# Single-residue changes in a minibinder against a cyanobacterial NUDIX hydrolase

The starting design is a 68-residue helical minibinder that rests its second and third helices against a NUDIX hydrolase from Cyanophyceae. All structures and binding outcomes here are computed, not measured.

Target sequence, possibly one domain of the protein: MPIQVAIAILCQDNQFLMQLRDNIPEIIYPGHWAFFGGHLELEEPPAAAVRRELAEEIGHVPSQLSLFKSYDDDHVIRHVFYAPLTVSIDALELNEGWDMGFFTLEDVHRGDRYSERAGKVCPLGALHQQILLDFWEHNRLLG

Starting binder sequence: QSIIESYPPKDQIFFRKAAHEVRMAKAFGKSDESIEKLIDRYVAKRKELGLTMSEDDFAEELRKVAAQ

Structure prediction before any mutation:
């Protein structure tokens, strides 16, 4: 079985809340902007996993959380959920990662964003960028 | 029941974060040496955060994850 993860697109004011990953050389995407989320536990449904991870990582679980799409590659299946973020970023607790911040669509296209905590512009991974662009296109077509 | 479950929730949450990163690094082909360095970094970070899980328990459980 490939590794399975559940991750979340958190939307507020046409922007996407992202996590800056720790700058640890041995992890994948060190110091890159990425989604909140993590591994599924044994026999854990993807929806339950994403709710658990959000509670752990930011101390908040959106009331409405919907599956957008599952992305399957050679290494990992990524179950991508989305939800409106109805609380201020100031009400969130960052319990994992270096920083968090909102991406505008322009930031997504550019593929980077400044981090106050890092004191520099940090990249958005190409896979994460593609997922956000796919999501934006899907919502435009539905909307 | 794993020994991780006997520790406070903050310890368990940090362990799951570390385990996730170890699993991903292994899946993406990082060497055994890199995985050991990563484990050592999380052992140190556990100490910086003042968590109560013993160094030996934490390291051994992460090595079990890496061995999966």
């Amino acid at each position: 079985m490939p590794i399975q993860v559940a991750i979340a697109i958190l939307c507020q004011d046409n922007q996407f809340l992202m996590q800056l990953r720790d700058n640890i050389p041995e992890i994948i995407y060190p110091g890159h902007w990425a989604f909140f989320g993590g591994h599924l536990e044994l026999e854990e449904p993807p929806a339950a996993a994403v709710r658990r991870e959000l509670a752990e990582e930011i101390g908040h679980v959106p009331s409405q959380l919907s599956l957008f799409k599952s992305y399957d590659d050679d290494h990992v299946i990524r179950h991508v959920f989305y939800a409106p973020l109805t609380v201020s970023i100031d009400a969130l607790e960052l319990n994992e990662g270096w920083d968090m911040g909102f991406f505008t669509l322009e930031d997504v296209h550019r593929g980077d964003r400044y981090s106050e905590r890092a004191g520099k512009v940090c990249p958005l991974g190409a896979l994460h960028q593609q997922i956000l662009l796919d999501f934006w296109e899907h919502n435009r077509l539905l909307g | 029941q794993s020994i991780i479950e006997s520790y406070p929730p903050k310890d368990q949450i940090f362990f799951r974060k570390a385990a996730h990163e170890v699993r991903m690094a292994k899946a993406f082909g990082k060497s055994d040496e890199s995985i050991e360095k990563l484990i050592d970094r999380y052992v140190a970070k556990r100490k910086e955060l003042g968590l109560t899980m013993s160094e030996d328990d934490f390291a051994e459980e992460l090595r079990k994850v890496a061995a999966q």

On binder helix 2, Arg16 and Glu21 form salt bridges with target Glu56 and Arg21, respectively, and His20 hydrogen-bonds to target His39. Farther along, binder Met24 and Phe28 lie against target Ile28 and Val76. Helix 3 follows the target loop from Asp22 to Ile27.

Each variant is made from the incumbent, the best design so far, and compared with it. A change carries forward only if the variant ranks better.

## 1. p.Met24Asn

Asparagine replaces binder Met24, which reaches from helix 2 to target Ile28, His39 and Val76. The variant is predicted to bind worse. Asn24 hydrogen-bonds to the target His39 backbone but gives up the hydrophobic packing, and the binder shifts, losing its contacts with target Glu56. A short polar side chain probably suits this nonpolar patch poorly.

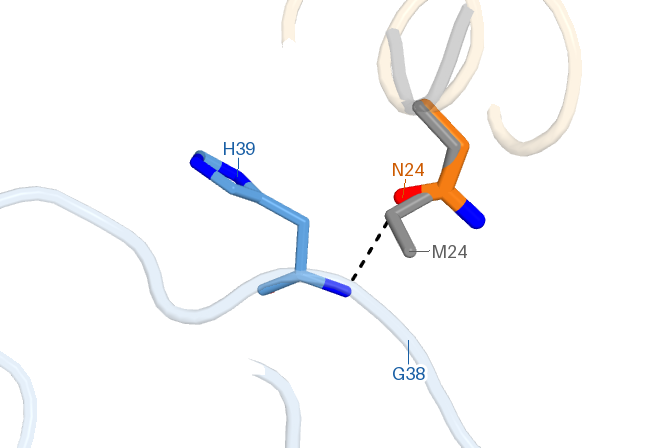
The p.Met24Asn site near target Gly38 and His39, with the old binder laid onto the new pose (old side chain gray, new orange, target blue). Only one of the repeated predictions is pictured each time, with dashes for its possible hydrogen bonds; a bond that most other predictions lack is treated as absent in the text.

## 2. p.Arg23Ala

Binder Arg23, resting against target His39, is cut back to alanine. Predicted binding is essentially unchanged, and the starting design stays. Ala23 only grazes target Ile3 and His39. Elsewhere, binder Arg16 gains a salt bridge to target Glu41, while binder Lys45 loses its bridge to target Asp22. The long side chain appears dispensable, although these shifts may mask its contribution.

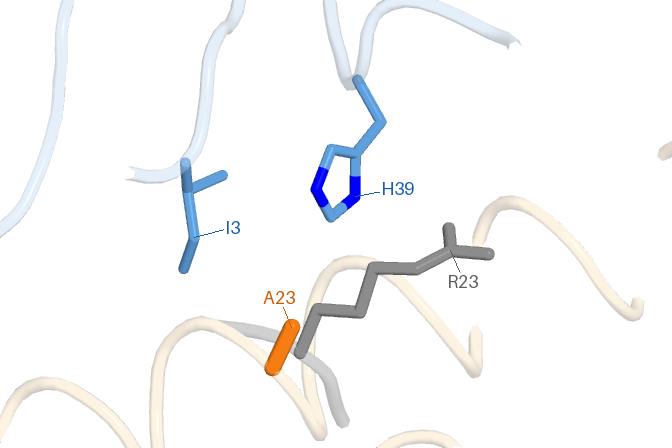
The p.Arg23Ala site beside target Ile3 and His39.

## 3. p.Glu21Arg

This change reverses the charge of binder Glu21, which pairs with target Arg21, touches target Ile27 and lies near target Glu96. Predicted affinity falls sharply. The variant cannot be placed reliably on the target, so its contacts are unknown. A likely cause is that a salt bridge becomes a repulsion between arginines.

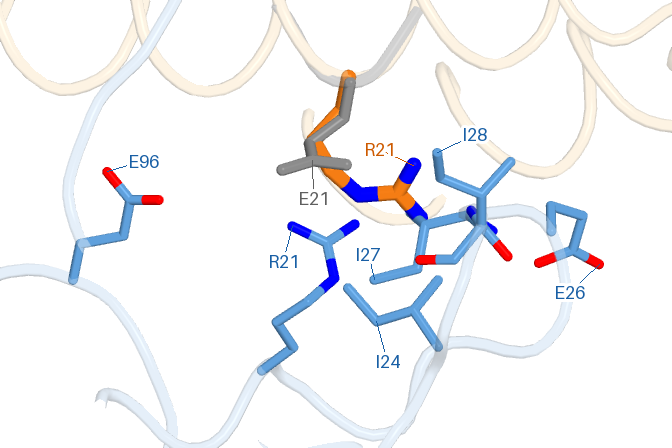
The p.Glu21Arg variant laid onto the earlier pose, near target Arg21, Ile27 and Glu96.

## 4. p.His20Thr

Threonine replaces binder His20, which lies against target Gly38 and His39 and hydrogen-bonds to the latter's backbone and side chain. The variant ranks better and becomes the incumbent. Thr20 still touches target His39, without the hydrogen bonds. New salt bridges join binder Arg16 to target Glu41, and binder Lys17 to target Glu53 and Glu56. The smaller residue may let helix 2 settle more favorably against this acidic surface.

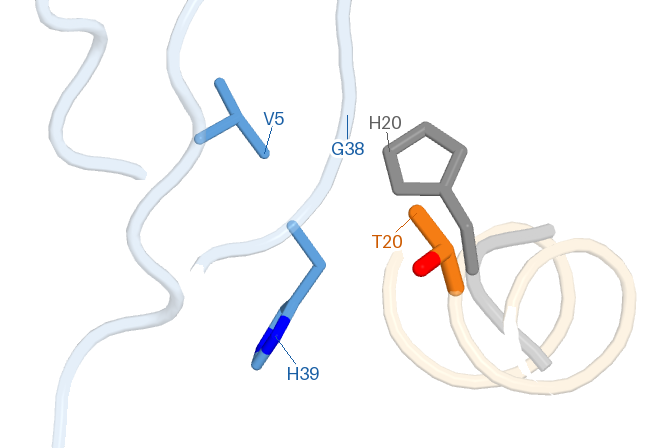
The p.His20Thr site with target Val5, Gly38 and His39.

## 5. p.Leu38Met

On helix 3, binder Leu38 contacts target Glu26 and Ile27 and is exchanged for methionine. Predicted binding is weaker. Met38 keeps the same partners, but packing shifts elsewhere, including a loss of contact between binder Met24 and target Ile28. The local contacts do not explain the result, though ordering a more flexible side chain may carry a cost.

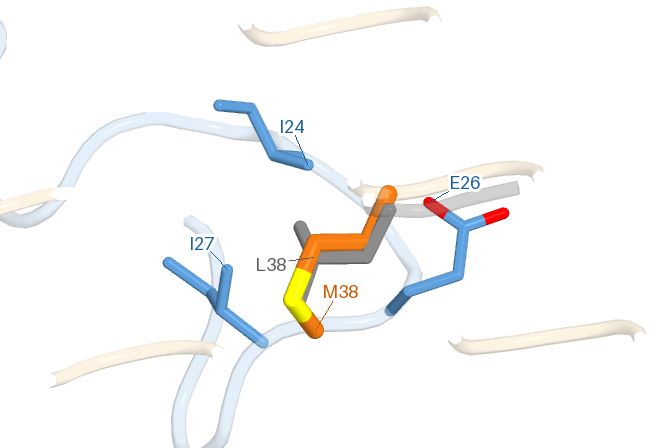
The p.Leu38Met site against target Ile24, Glu26 and Ile27.

## 6. p.Arg16Lys

Lysine replaces binder Arg16, which now bridges target Glu41 and Glu56 close to the like-charged target Arg52. The variant ranks about level with the incumbent and is not kept. Lys16 retains the packing and salt bridge with target Glu41 alone, suggesting that either positive side chain is adequate here.

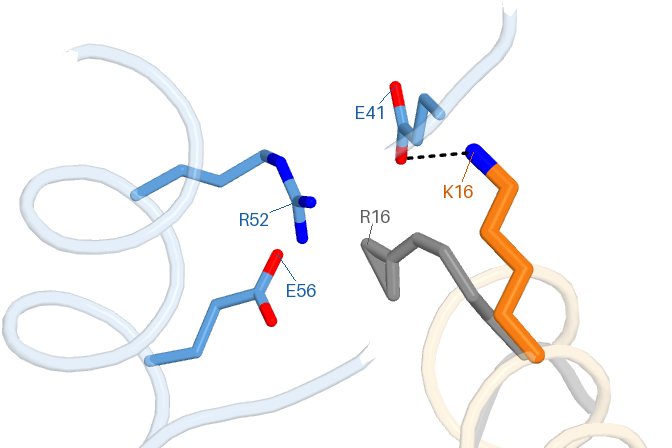
The p.Arg16Lys site among target Glu41, Arg52 and Glu56.

## 7. p.Ala27Val

Binder Ala27, whose backbone hydrogen-bonds to target His75, becomes valine. The change is predicted to diminish binding. Val27 touches target Ile3 and His75, but the hydrogen bond is gone. A branched side chain, also less favorable in a helix, may prevent the close backbone approach that alanine allows.

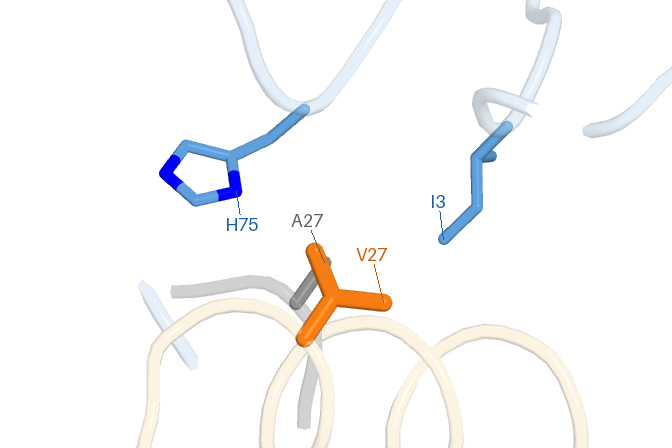
The p.Ala27Val site beside target Ile3 and His75.

## 8. p.Arg23Glu

Glutamate replaces binder Arg23, which leans on target His39. The variant ranks far worse. Glu23 hydrogen-bonds to that histidine, while binder Lys17 loses its salt bridge to target Glu56. Since alanine is tolerated here in the starting design, the likelier problem is added negative charge facing an acidic target, rather than loss of arginine.

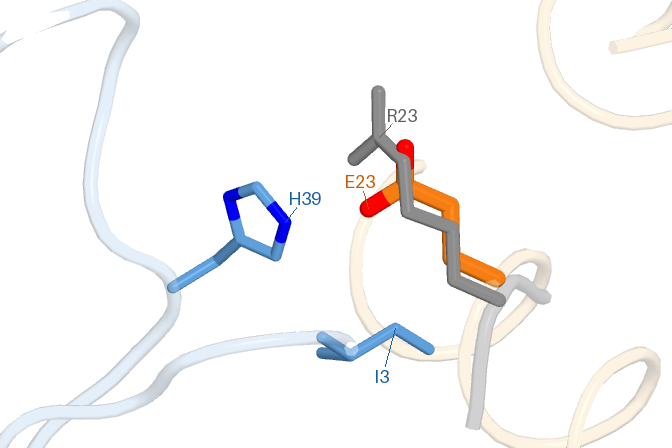
The p.Arg23Glu site with target Ile3 and His39.

## 9. p.Ser34Lys

Binder Ser34, on helix 3 and in only marginal contact with target Glu26, becomes lysine. Predicted binding is much weaker, and no dependable bound arrangement emerges. Lysine could in principle pair with the glutamate, but there may be too little room for it beside the loop. No contacts are available to confirm this.

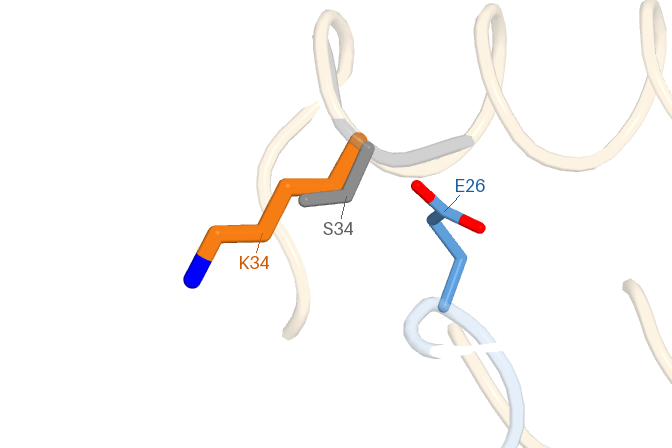
The p.Ser34Lys variant superimposed on the earlier pose, beside target Glu26.

## 10. p.Glu21Asp

Binder Glu21, the partner of target Arg21 and Ile27, is shortened to aspartate with its charge intact. Predicted affinity falls. Asp21 keeps both the salt bridge and the packing, but binder Lys17 no longer pairs with target Glu56. Reaching the arginine with a shorter side chain may pull the helix away from its preferred position.

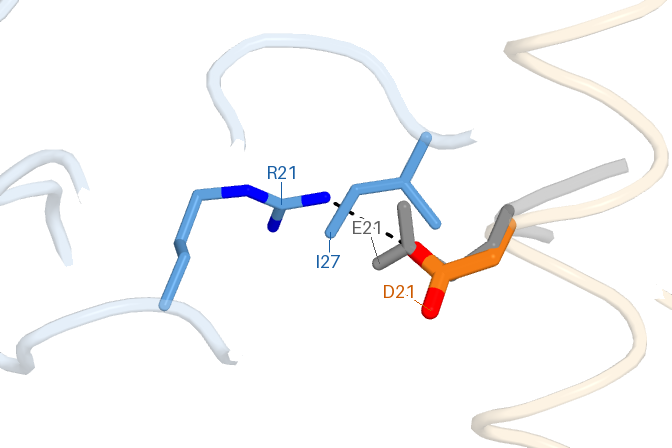
The p.Glu21Asp site facing target Arg21 and Ile27.

## 11. p.Glu21Leu

Nonpolar leucine replaces binder Glu21 where it meets target Arg21 and Ile27. The variant is predicted to bind far worse, and its placement on the target is uncertain. Together with the arginine and aspartate results, this suggests that the position needs a negative charge, preferably with the reach of glutamate.

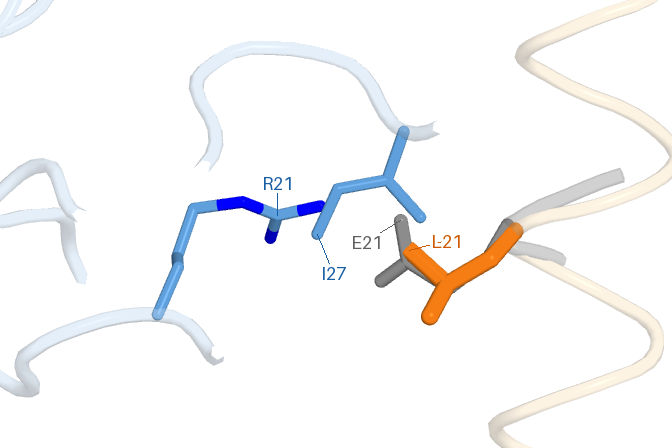
The p.Glu21Leu site with target Arg21 and Ile27.

## 12. p.Ala25Lys

Binder Ala25, which brushes target Glu26 and Ile28 from helix 2, is lengthened to lysine. Predicted affinity falls steeply. The prediction yields no well-defined complex. The target loop probably passes too close to accommodate a long side chain, even one opposite in charge to the nearby glutamate.

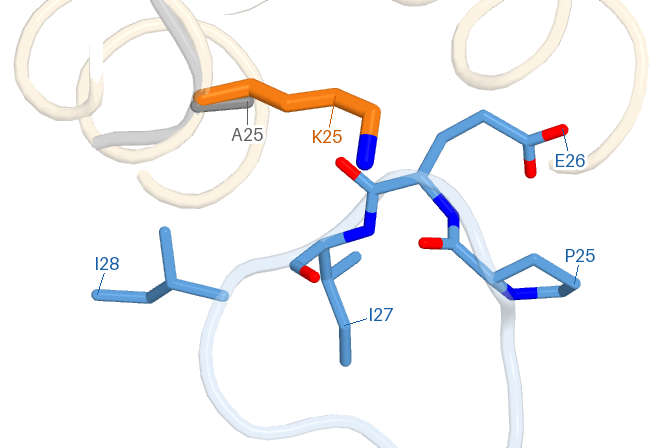
The p.Ala25Lys variant laid onto the earlier pose, with target Pro25 through Ile28.

## 13. p.Phe28Tyr

This change adds a hydroxyl to binder Phe28, whose ring sits among target Ile28, His75 and Val76. It is predicted to boost binding greatly and joins p.His20Thr in the incumbent. Tyr28 preserves the ring contacts, extends to target Asp73 and hydrogen-bonds to target Asp73 and Arg78. The gain probably comes from engaging polar groups at the edge of the patch while keeping its hydrophobic part covered.

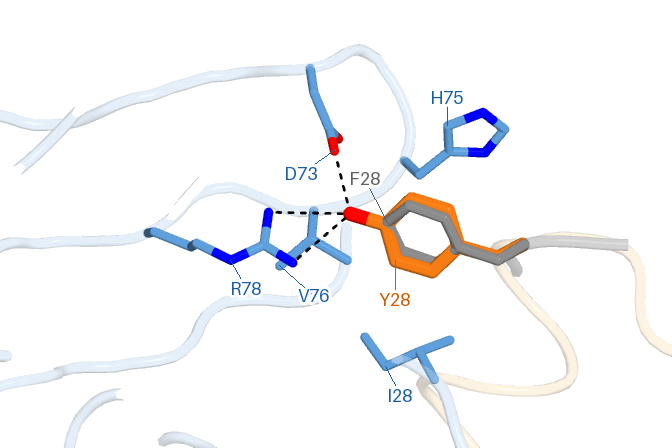
The p.Phe28Tyr site among target Ile28, Asp73, His75, Val76 and Arg78.

## 14. p.Ala25Ser

Serine replaces binder Ala25, which lightly touches target Glu26 and Ile28. Predicted affinity holds roughly steady, so alanine stays. Ser25 hydrogen-bonds to the backbone of target Glu26, and binder Lys30 to that of target Pro25, while binder Tyr42 leaves target Ile24. A small residue seems to fit, but the new bonds may only repay the lost packing and displaced water.

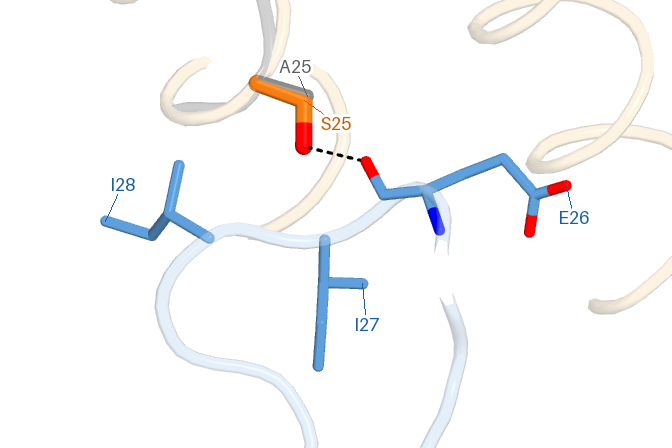
The p.Ala25Ser site alongside target Glu26, Ile27 and Ile28.

## 15. p.Glu60Arg

Binder Glu60, on helix 4 and without persistent target contact, becomes arginine. The ranking is about the same, and the change is not retained. Arg60 likewise finds no lasting partner, so the charge reversal is probably too remote from the interface to matter.

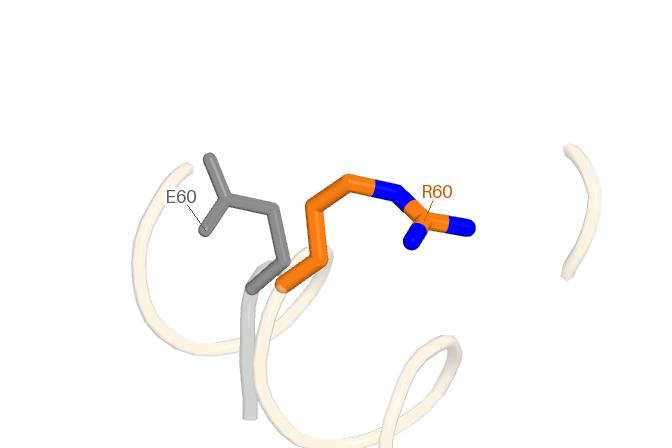
The p.Glu60Arg site, with no target residue close enough to draw.

## 16. p.Met24Phe

Phenylalanine replaces binder Met24, which in the incumbent lies against target Ile28 and Val76. The variant ranks worse. Phe24 keeps those partners and adds target Val5, so lost contact does not explain the outcome. Flexible methionine may follow this surface better than a rigid ring can.

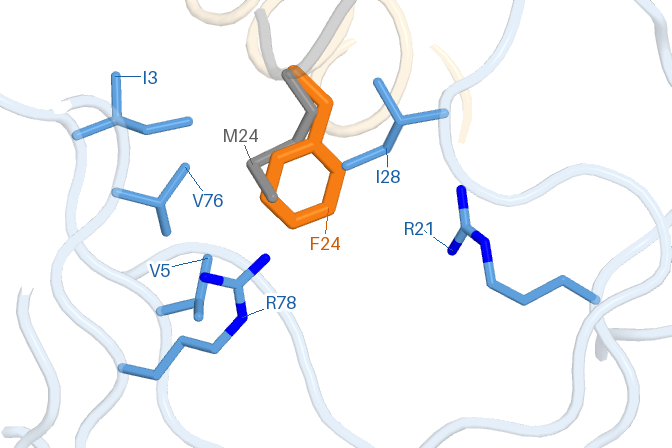
The p.Met24Phe site near target Val5, Ile28 and Val76.

## 17. p.Ala27Tyr

Binder Ala27, linked through a backbone hydrogen bond to target His75, is enlarged to tyrosine. The change is predicted to diminish binding severely. Tyr27 loses that bond, instead touching target Ile3 and hydrogen-bonding to the target Met1 backbone. Binder Tyr28 and Tyr42 also lose packing against target Asp73 and Ile24, respectively. As with valine, extra bulk appears to disturb a close fit.

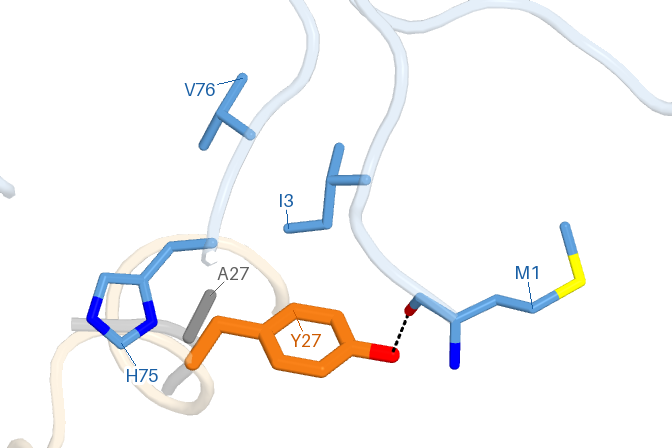
The p.Ala27Tyr site with target Met1, Ile3, His75 and Val76.

## 18. p.Tyr42Trp

Tryptophan replaces binder Tyr42, which rests on target Ile24 from helix 3. Predicted binding is weaker. Trp42 still meets the isoleucine, but the salt bridge between binder Lys45 and target Asp22 disappears. The larger ring may displace this part of the helix without finding a new partner.

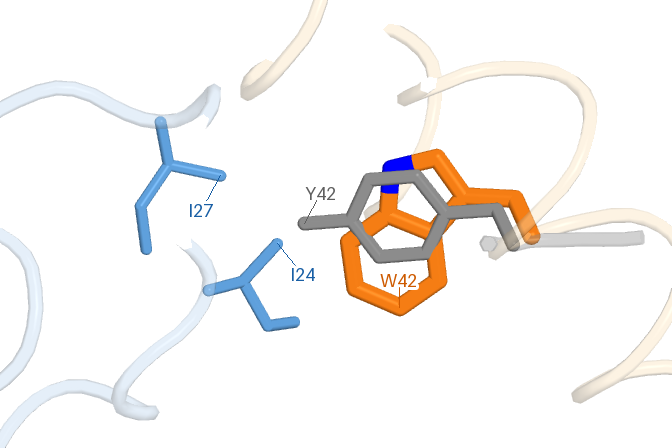
The p.Tyr42Trp site beside target Ile24 and Ile27.

## Final design and target preferences

The best design carries p.His20Thr and p.Phe28Tyr. It ranks far better than the starting design, and its interface is predicted with confidence.

Final binder sequence: QSIIESYPPKDQIFFRKAATEVRMAKAYGKSDESIEKLIDRYVAKRKELGLTMSEDDFAEELRKVAAQ

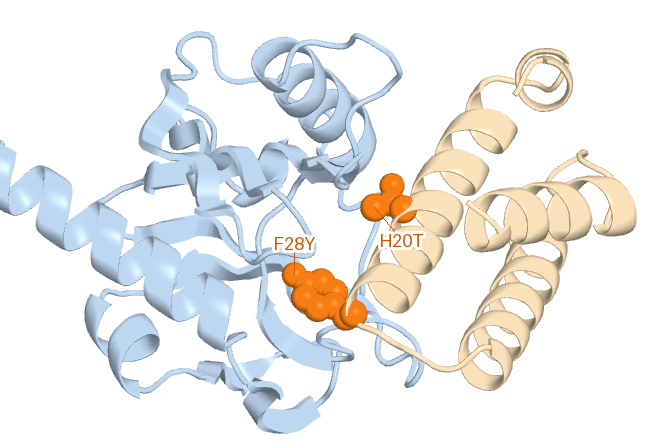
The final complex, with the target pale blue, the binder pale orange and the side chains that differ from the start as orange spheres.

The predictions favor an interface carried by binder helix 2. Position 21 calls for glutamate to pair with target Arg21, and position 24 prefers flexible, hydrophobic methionine against target Ile28 and Val76. Tyrosine at binder position 28 covers the same patch while hydrogen-bonding to target Asp73 and Arg78. Threonine is favored over histidine at binder position 20, with positive residues at 16 and 17 facing the target's cluster of glutamates. On binder helix 3, Leu38 and Tyr42 suit the target loop better than the replacements tried, alongside salt bridges from Arg41 and Lys45 to target Glu26 and Asp22.

On the binder, the predictions argue against removing or shortening the acid at 21, placing glutamate at 23, using asparagine or phenylalanine at 24, enlarging Ala27, or putting lysine at 25 or 34. They favor keeping the small residues next to the target small, and adding hydrogen bonds where the existing packing and charge pairing can stay intact.